User: The target is a bacterial NodB homology domain-containing protein: MATVVVSVDCAAANQGQCYTPELVRVAEEFHVPMTWLITVSASDPMSNIMLYHREYLHRIPSWHEIGLRVHFQSNGNYITEERERAMLIQEGKDLLKQCHVKPTAFRAADYALQASDLRYLEDIGIMVDGTPAPGVVVEGKVDWSNAPVQPYHPAYDDLKAQGNARLLLVPLATHEGQAAYLDMEWDFLQTIMERYLQQSSVISIAAHDWANGVANWRRCVQFLRGRGCRFVTLSQLASEWGG

The starting binder is a nanobody: QVQLQESGGGLVQAGGSLRLSCAASGNVSSIKGVGWYRQAPGKERELVASILRNFIPKYADSVKGRFTISRDNAKNTVYLQMNSLKPEDTAVYYCAAITTLPDSPGYKWEDYVDYWGQGTQVTVSS

The predicted pose of the binder on its target:
Amino acid sequence: MATVVVSVDCAAANQGQCYTPELVRVAEEFHVPMTWLITVSASDPMSNIMLYHREYLHRIPSWHEIGLRVHFQSNGNYITEERERAMLIQEGKDLLKQCHVKPTAFRAADYALQASDLRYLEDIGIMVDGTPAPGVVVEGKVDWSNAPVQPYHPAYDDLKAQGNARLLLVPLATHEGQAAYLDMEWDFLQTIMERYLQQSSVISIAAHDWANGVANWRRCVQFLRGRGCRFVTLSQLASEWGG
Amino acid sequence: QVQLQESGGGLVQAGGSLRLSCAASGNVSSIKGVGWYRQAPGKERELVASILRNFIPKYADSVKGRFTISRDNAKNTVYLQMNSLKPEDTAVYYCAAITTLPDSPGYKWEDYVDYWGQGTQVTVSS
Repeated sequence: MATVVVSVDCAAANQGQCYTPELVRVAEEFHVPMTWLITVSASDPMSNIMLYHREYLHRIPSWHEIGLRVHFQSNGNYITEERERAMLIQEGKDLLKQCHVKPTAFRAADYALQASDLRYLEDIGIMVDGTPAPGVVVEGKVDWSNAPVQPYHPAYDDLKAQGNARLLLVPLATHEGQAAYLDMEWDFLQTIMERYLQQSSVISIAAHDWANGVANWRRCVQFLRGRGCRFVTLSQLASEWGG
Repeated sequence: QVQLQESGGGLVQAGGSLRLSCAASGNVSSIKGVGWYRQAPGKERELVASILRNFIPKYADSVKGRFTISRDNAKNTVYLQMNSLKPEDTAVYYCAAITTLPDSPGYKWEDYVDYWGQGTQVTVSS
């Protein structure tokens, strides 16, 4: 029996096909909450706040969570400078505030969280981050080798070490260098879930709102509920975490 | 470096089937996805099927239900099973490999392609 978080990377509002309504329908059928991490950045050409208002804010039930996602990349260039990264996070927060959303959950796209982000995220009210993916390496950006596999408070100078940061990191479930996504092949996703059920109290699974993971979302809820698992949002997990 | 070798093309009657193979050699562990493109004379190259490592395959609308992409990791080979072939499917078919997973929706697969195969001709007769 584990606590499960399913979070959606939301970046499809301007793509003509967004799976938010179908993912919501499954969640409501089984009465499970999701965390919706909206990518809102003026530097991301996929960002469109007016479409996000229509595609997410009116469609996501109020008892689900809406959080912030930032893509630290522009025209193929990964952004490493601390002030520039902080500006992107602030822009995303401010755009969500215009939609009356005060996010407490965050994810960096491409697993690309930096230690320098921690204090800034805390300063703007983020309490939980869903970025880590143990064993995932993105060349030139991030190396999650040997990262903790269960929720932890990191050190301010080492994302992979336990320390005294207020921010809780909630790692995605991983296997063979890949994080769990609902739009993966079912057998691979099932393998990840089975491994985590044997060894872990928390299972964090992601979805892409631009890719059809709807059938697997249904299978995932049925599979995990049948094993006595409880579904929560990222911020609910953080409020309950007693590490 | 990665080398891609297509095989399995040929002449087939409408309604028939072919299976294309894309065998990868060299630094195959760097491959994160494989796609099949086709190009008919006088037309632009179009992506017809793609598979990212451990993700559900994707298909162009024109081939959904007729074509199936699959992989055999032991042989480092990706297949395109083409059923119910139509004369409109006549083209040179290319396999393409990417080594970086796309990190946002709306990306163009061709902007990420690192390696192309040489192509194999598929001709579907009436």

Where do they meet?

Reply: Numbering each chain sequentially, the binder's CDR2 loop lies along target Gln178, Tyr181 and Asp183 to Glu185. Its CDR3 reaches target Ala11, His71, Asp110 and Trp210. All structures and binding outcomes here are computed predictions, not measurements.

User: Does p.Asn54Gln help or hurt the binder?

Reply: It hurts predicted binding badly. In CDR2, Asn54 hydrogen-bonds to target Gln178, packs against Gln178 and Phe188, and pairs its backbone with that of Glu185. Glutamine offers the same amide one carbon farther out, but yields no reliable pose, so a problem of reach is only a guess.

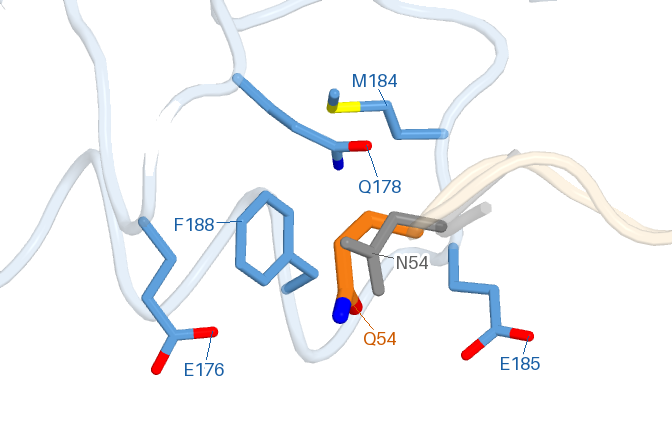
The p.Asn54Gln site near target Gln178 and Phe188, with the old side chain gray, the new one orange and target residues blue. Dashes in these pictures mark polar contacts in a single prediction; the description keeps to bonds found in a majority of the models.

User: What does p.Asn54Glu do to affinity?

Reply: It sharply reduces predicted affinity. Glutamate is longer than asparagine and brings a negative charge to a spot near target Glu185. Either could matter, but the pose is again too uncertain to show what becomes of the contacts.

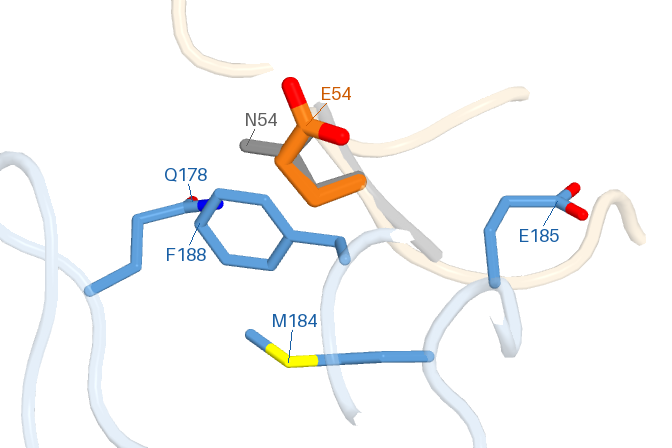
The p.Asn54Glu site with target Gln178, Glu185 and Phe188.

User: I can only afford replacements that improve binding. Does p.Gly106Trp qualify?

Reply: It qualifies; predicted binding goes up. Gly106, in CDR3, only grazes target Gln15, whereas tryptophan rests against target Ala11, Thr39, Ser41, Asp44 and His71. The added contact surface probably helps in this pose. This becomes the working design.

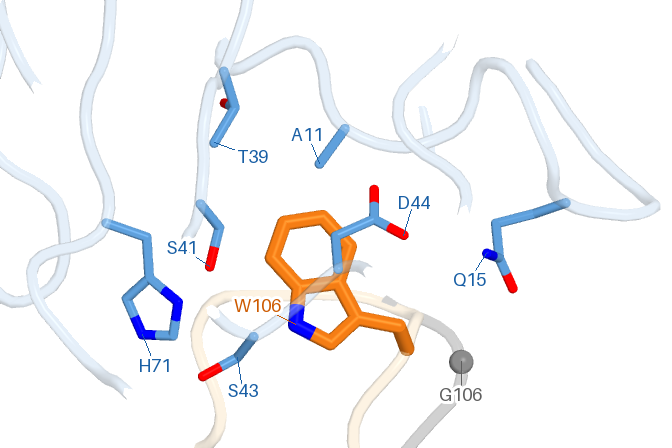
The p.Gly106Trp site with target Ala11, Thr39, Ser41, Asp44 and His71.

User: Does p.Asn54Ala retain less affinity than the working design?

Reply: Yes, far less is predicted. Alanine keeps the backbone bond to target Glu185 and packs against Met184 and Phe188, but loses both the hydrogen bond and the packing with Gln178. The backbone bond alone seems insufficient.

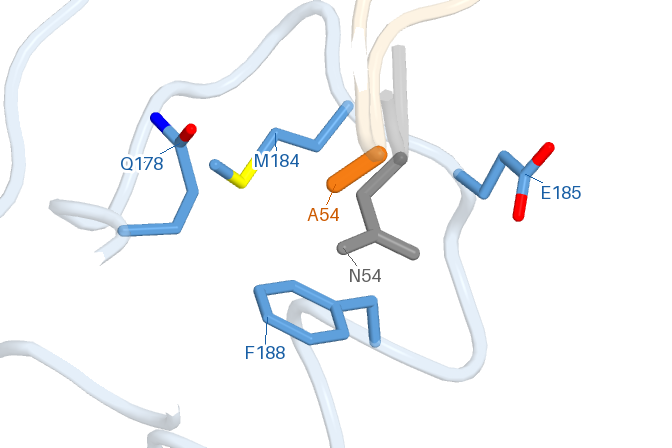
The p.Asn54Ala site with target Gln178, Met184 and Phe188.

User: What would you expect from p.Asn54Asp?

Reply: Expect much weaker binding. Aspartate keeps the contacts with target Glu185 and Phe188 but lets go of Gln178. Binder Arg53 gains a hydrogen bond to the target's Glu176 backbone, while binder Trp106 leaves target His71. Aspartate is asparagine's size but charged and unable to donate a side-chain hydrogen bond, suggesting that shape alone is not enough.

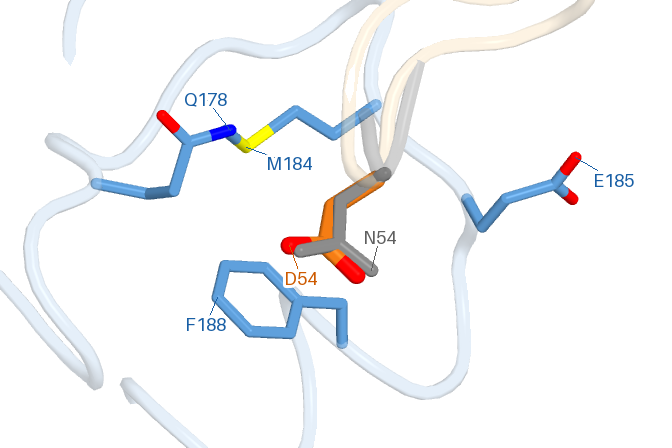
The p.Asn54Asp site with target Gln178, Glu185 and Phe188.

User: Judge p.Asn54Trp: does binding drop?

Reply: Yes, predicted binding drops steeply. Tryptophan still packs against target Gln178 and Phe188 and keeps the backbone bond, but makes no hydrogen bond to Gln178. Binder Arg53 also loses its hold on Gln178, and binder Trp106 loses target His71. Bulk appears to be no substitute for a short, neutral amide.

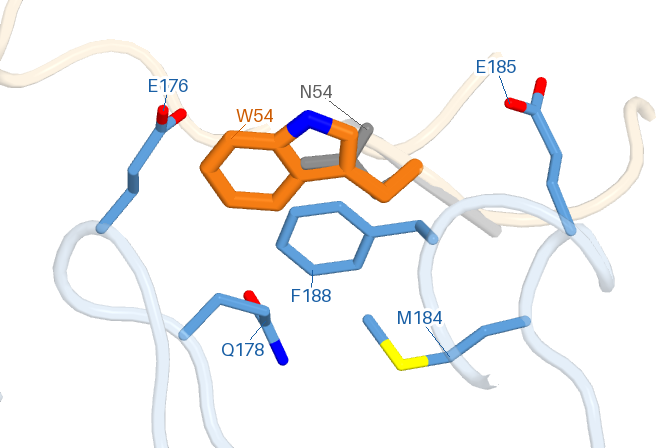
The p.Asn54Trp site with target Gln178, Glu185 and Phe188.

User: Is p.Asp103Gln a help or a hindrance?

Reply: A hindrance, according to the prediction. Asp103, in CDR3, forms a salt bridge with target Arg69 and a hydrogen bond to the Asp110 backbone. Glutamine loses both, keeping a backbone bond with Arg69 and packing against Asp110. Removing the charge should ease repulsion from Asp110, but the lost bonds apparently matter more.

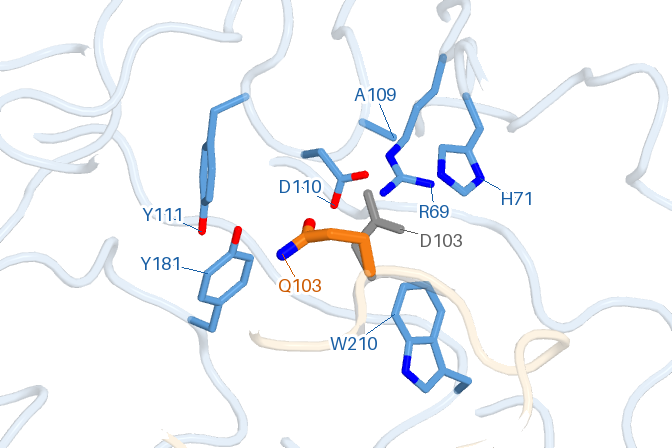
The p.Asp103Gln site with target Arg69 and Asp110.

User: How does p.Phe55Met affect affinity?

Reply: It reduces modelled affinity. Phe55, in CDR2, lies against target Tyr181, Asp183, Met184 and His208. Methionine keeps only Asp183 and Met184. Although hydrophobic, its flexible chain probably fits the aromatic neighbors less well than a flat ring does.

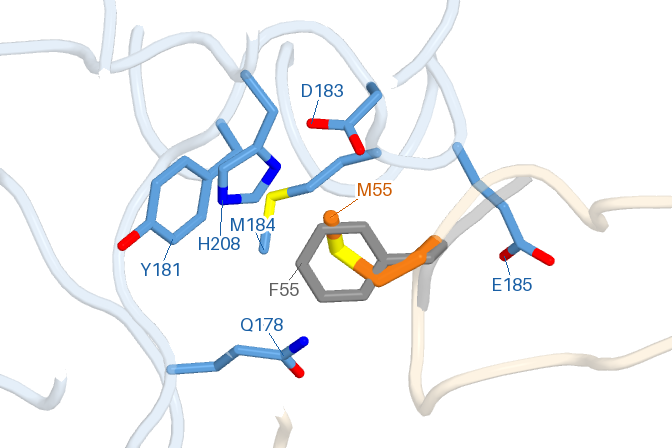
The p.Phe55Met site with target Tyr181, Asp183, Met184 and His208.

User: Does p.Ser104Ala earn a place in my budget?

Reply: It does; computed binding rises. Ser104, in CDR3, has only slight contact with target Trp210, while alanine makes a backbone hydrogen bond to it. A methyl group cannot form that bond itself, so the loop may be settling differently. The working design now includes Ala104.

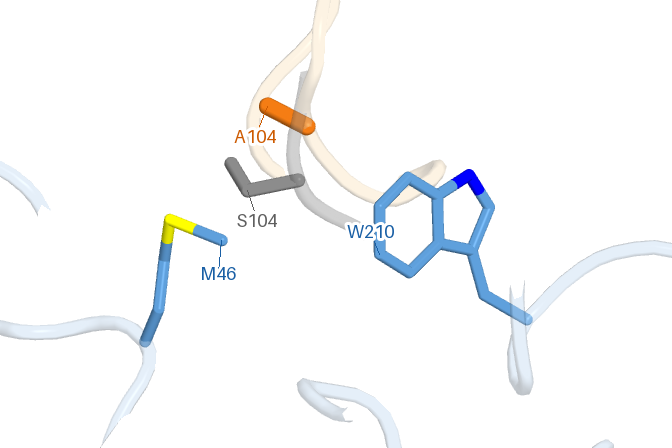
The p.Ser104Ala site with target Met46 and Trp210.

User: Does p.Pro102Gly hold less affinity than the working design?

Reply: No, it is predicted to hold more. Pro102 has no lasting target contact, and glycine merely brushes target Asp110. Nearby in CDR3, Thr100 gains packing against target Val138, and Asp103 bonds to target His208 while moving off the like-charged Asp110. Removing proline's constraint may let the loop rearrange. Gly102 is carried forward.

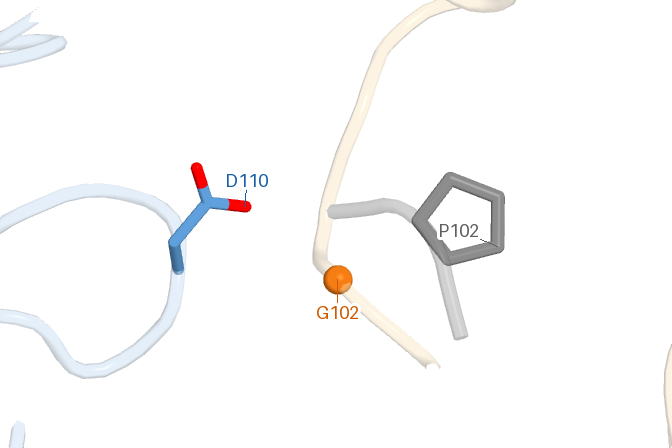
The p.Pro102Gly site with target Asp110.

User: What should I expect with p.Pro105Ser?

Reply: Expect roughly unchanged binding. Binder Pro105 packs against target Ala11 and Trp210, and serine keeps only Trp210. That Ala11 contact seems to contribute little. The working design keeps proline.

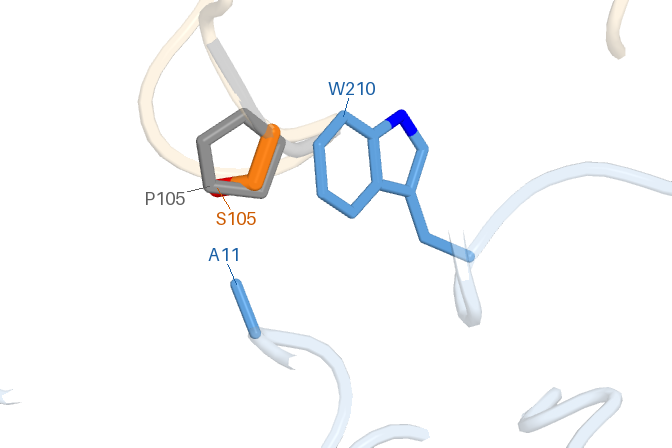
The p.Pro105Ser site with target Ala11 and Trp210.

User: Does binding fall with p.Tyr59Thr/p.Ala104Ile/p.Tyr112Phe?

Reply: Yes, predicted binding falls. In CDR2, Thr59 loses tyrosine's backbone bond to target Gln17. In CDR3, Ala104 by now only skims target Asp110 and Trp210, and isoleucine skims just Trp210. Phe112 lacks the hydroxyl and loses hydrogen bonds to target His71 and Asp110.

Binder Lys58 and Lys108 gain bonds to target Trp210 and His71 respectively, while binder Thr100 and Pro105 lose packing. With simultaneous replacements, no single one can be blamed.

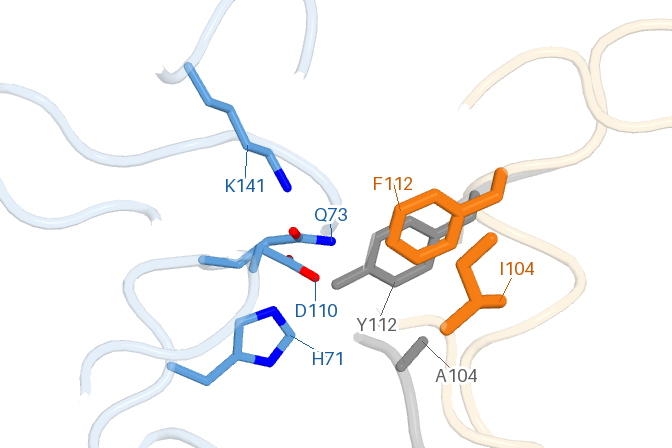
The p.Ala104Ile and p.Tyr112Phe sites with target His71, Gln73, Asp110 and Lys141.

User: Does p.Phe55Gly help or hurt?

Reply: It hurts in the prediction. The ring's packing against target Tyr181, Asp183 and Met184 gives way to glancing contacts with Asp183 to Glu185. Binder Lys58 moves against Asp183, and binder Tyr107 leaves target Met46. As with methionine, losing the ring's fit is the likely cost.

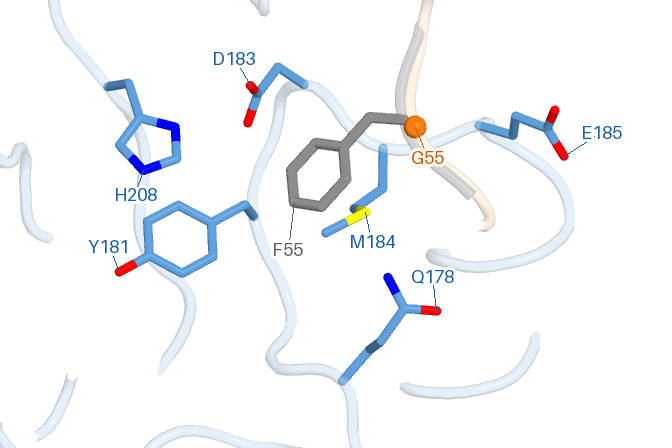
The p.Phe55Gly site with target Tyr181, Asp183 and Met184.

User: What does p.Ile56Met/p.Gly102His/p.Trp106Pro do to affinity?

Reply: It raises predicted affinity. In CDR2, Met56 keeps isoleucine's backbone bond and packing with target Asp183 but loses Met184. His102 hydrogen-bonds to and packs against target Asp110, which glycine only brushed. Trp106 by this stage just grazes target Trp210, whereas proline packs against it.

Binder Asp103 also gains packing against target Tyr111 and Tyr181 and a hydrogen bond to the latter, while binder Tyr112 releases target Asp110. The credit cannot be divided, and all three replacements enter the working design.

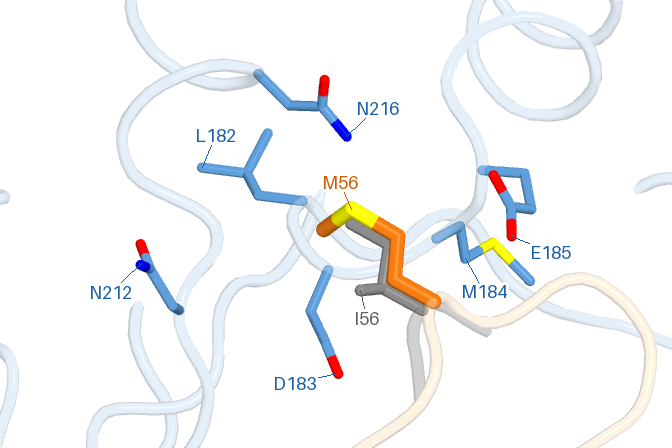
The p.Ile56Met site with target Asp183 and Met184.

User: Does p.Tyr112Phe on its own qualify as an improvement?

Reply: It doesn't; predicted binding is flat. Binder Tyr112 now hydrogen-bonds to target Gln73 and Lys141, while phenylalanine makes only faint contact with Gln73. Those bonds seem dispensable, perhaps because water can replace them. Tyrosine stays.

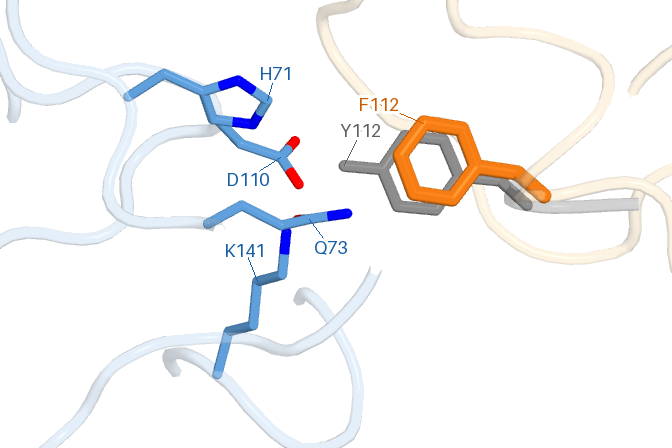
The p.Tyr112Phe site with target Gln73 and Lys141.

User: Does p.Phe55Arg retain less affinity than the working design?

Reply: Yes, much less in the prediction. Arginine keeps packing against target Tyr181 and forms a salt bridge with Asp183, but loses Met184. Binder Lys58 gives up its own salt bridge with Asp183 and its packing against target Ala211, bonding to the Trp210 backbone instead. One salt bridge thus replaces another, and a charge probably suits this spot poorly compared with a nonpolar ring.

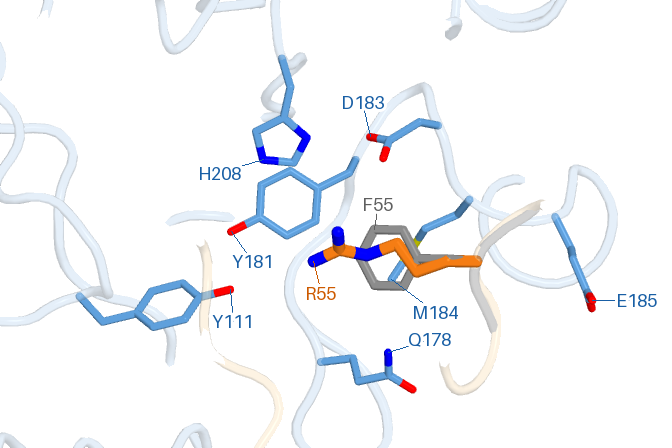
The p.Phe55Arg site with target Tyr181, Asp183 and Met184.

User: What would you expect from p.Arg53Lys?

Reply: Expect about the same binding. Lysine keeps this CDR2 position's backbone bond to target Gln178 but loses arginine's salt bridge with Glu176, which suggests that the bridge adds little. Arginine is retained.

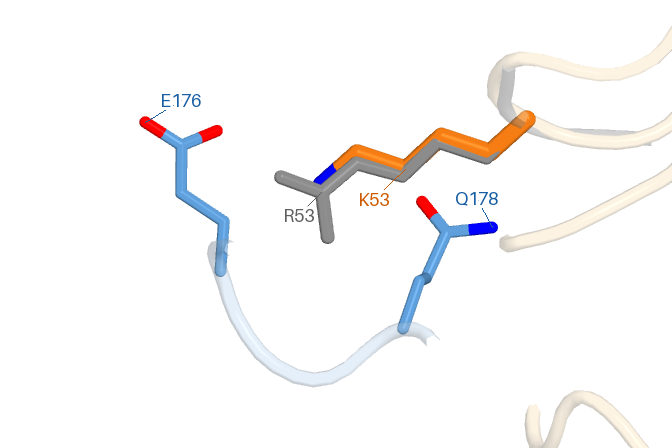
The p.Arg53Lys site with target Glu176 and Gln178.

User: Which design is best overall?

Reply: The working design, which is p.Ile56Met/p.Pro102His/p.Ser104Ala/p.Gly106Pro relative to the start. It has a confidently modelled interface and is predicted to bind far better than the starting nanobody.

Its sequence is: QVQLQESGGGLVQAGGSLRLSCAASGNVSSIKGVGWYRQAPGKERELVASILRNFMPKYADSVKGRFTISRDNAKNTVYLQMNSLKPEDTAVYYCAAITTLHDAPPYKWEDYVDYWGQGTQVTVSS

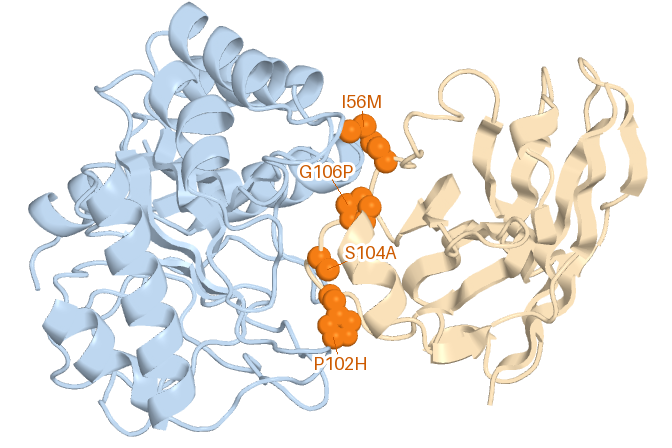
The final complex, with the target pale blue, the binder pale orange and side chains that differ from the start as orange spheres.

User: What does this target want from a binder?

Reply: In CDR2, the predictions favor a short, neutral amide at 54 to bond with target Gln178, and an aromatic ring at 55 against target Tyr181 and Met184. Backbone bonds from binder positions 53, 54 and 56 complete that grip.

In CDR3, they favor aspartate at 103, facing target Arg69, and alanine over serine at 104. His102 against target Asp110 and Pro106 against Trp210 are supported only as a group with Met56. Binder positions 53, 105 and 112 tolerate the modest changes tried.

The predictions argue against replacing Asn54, even with a close relative, against removing the ring of Phe55, especially for arginine, and against trading the charge of Asp103 for glutamine's amide.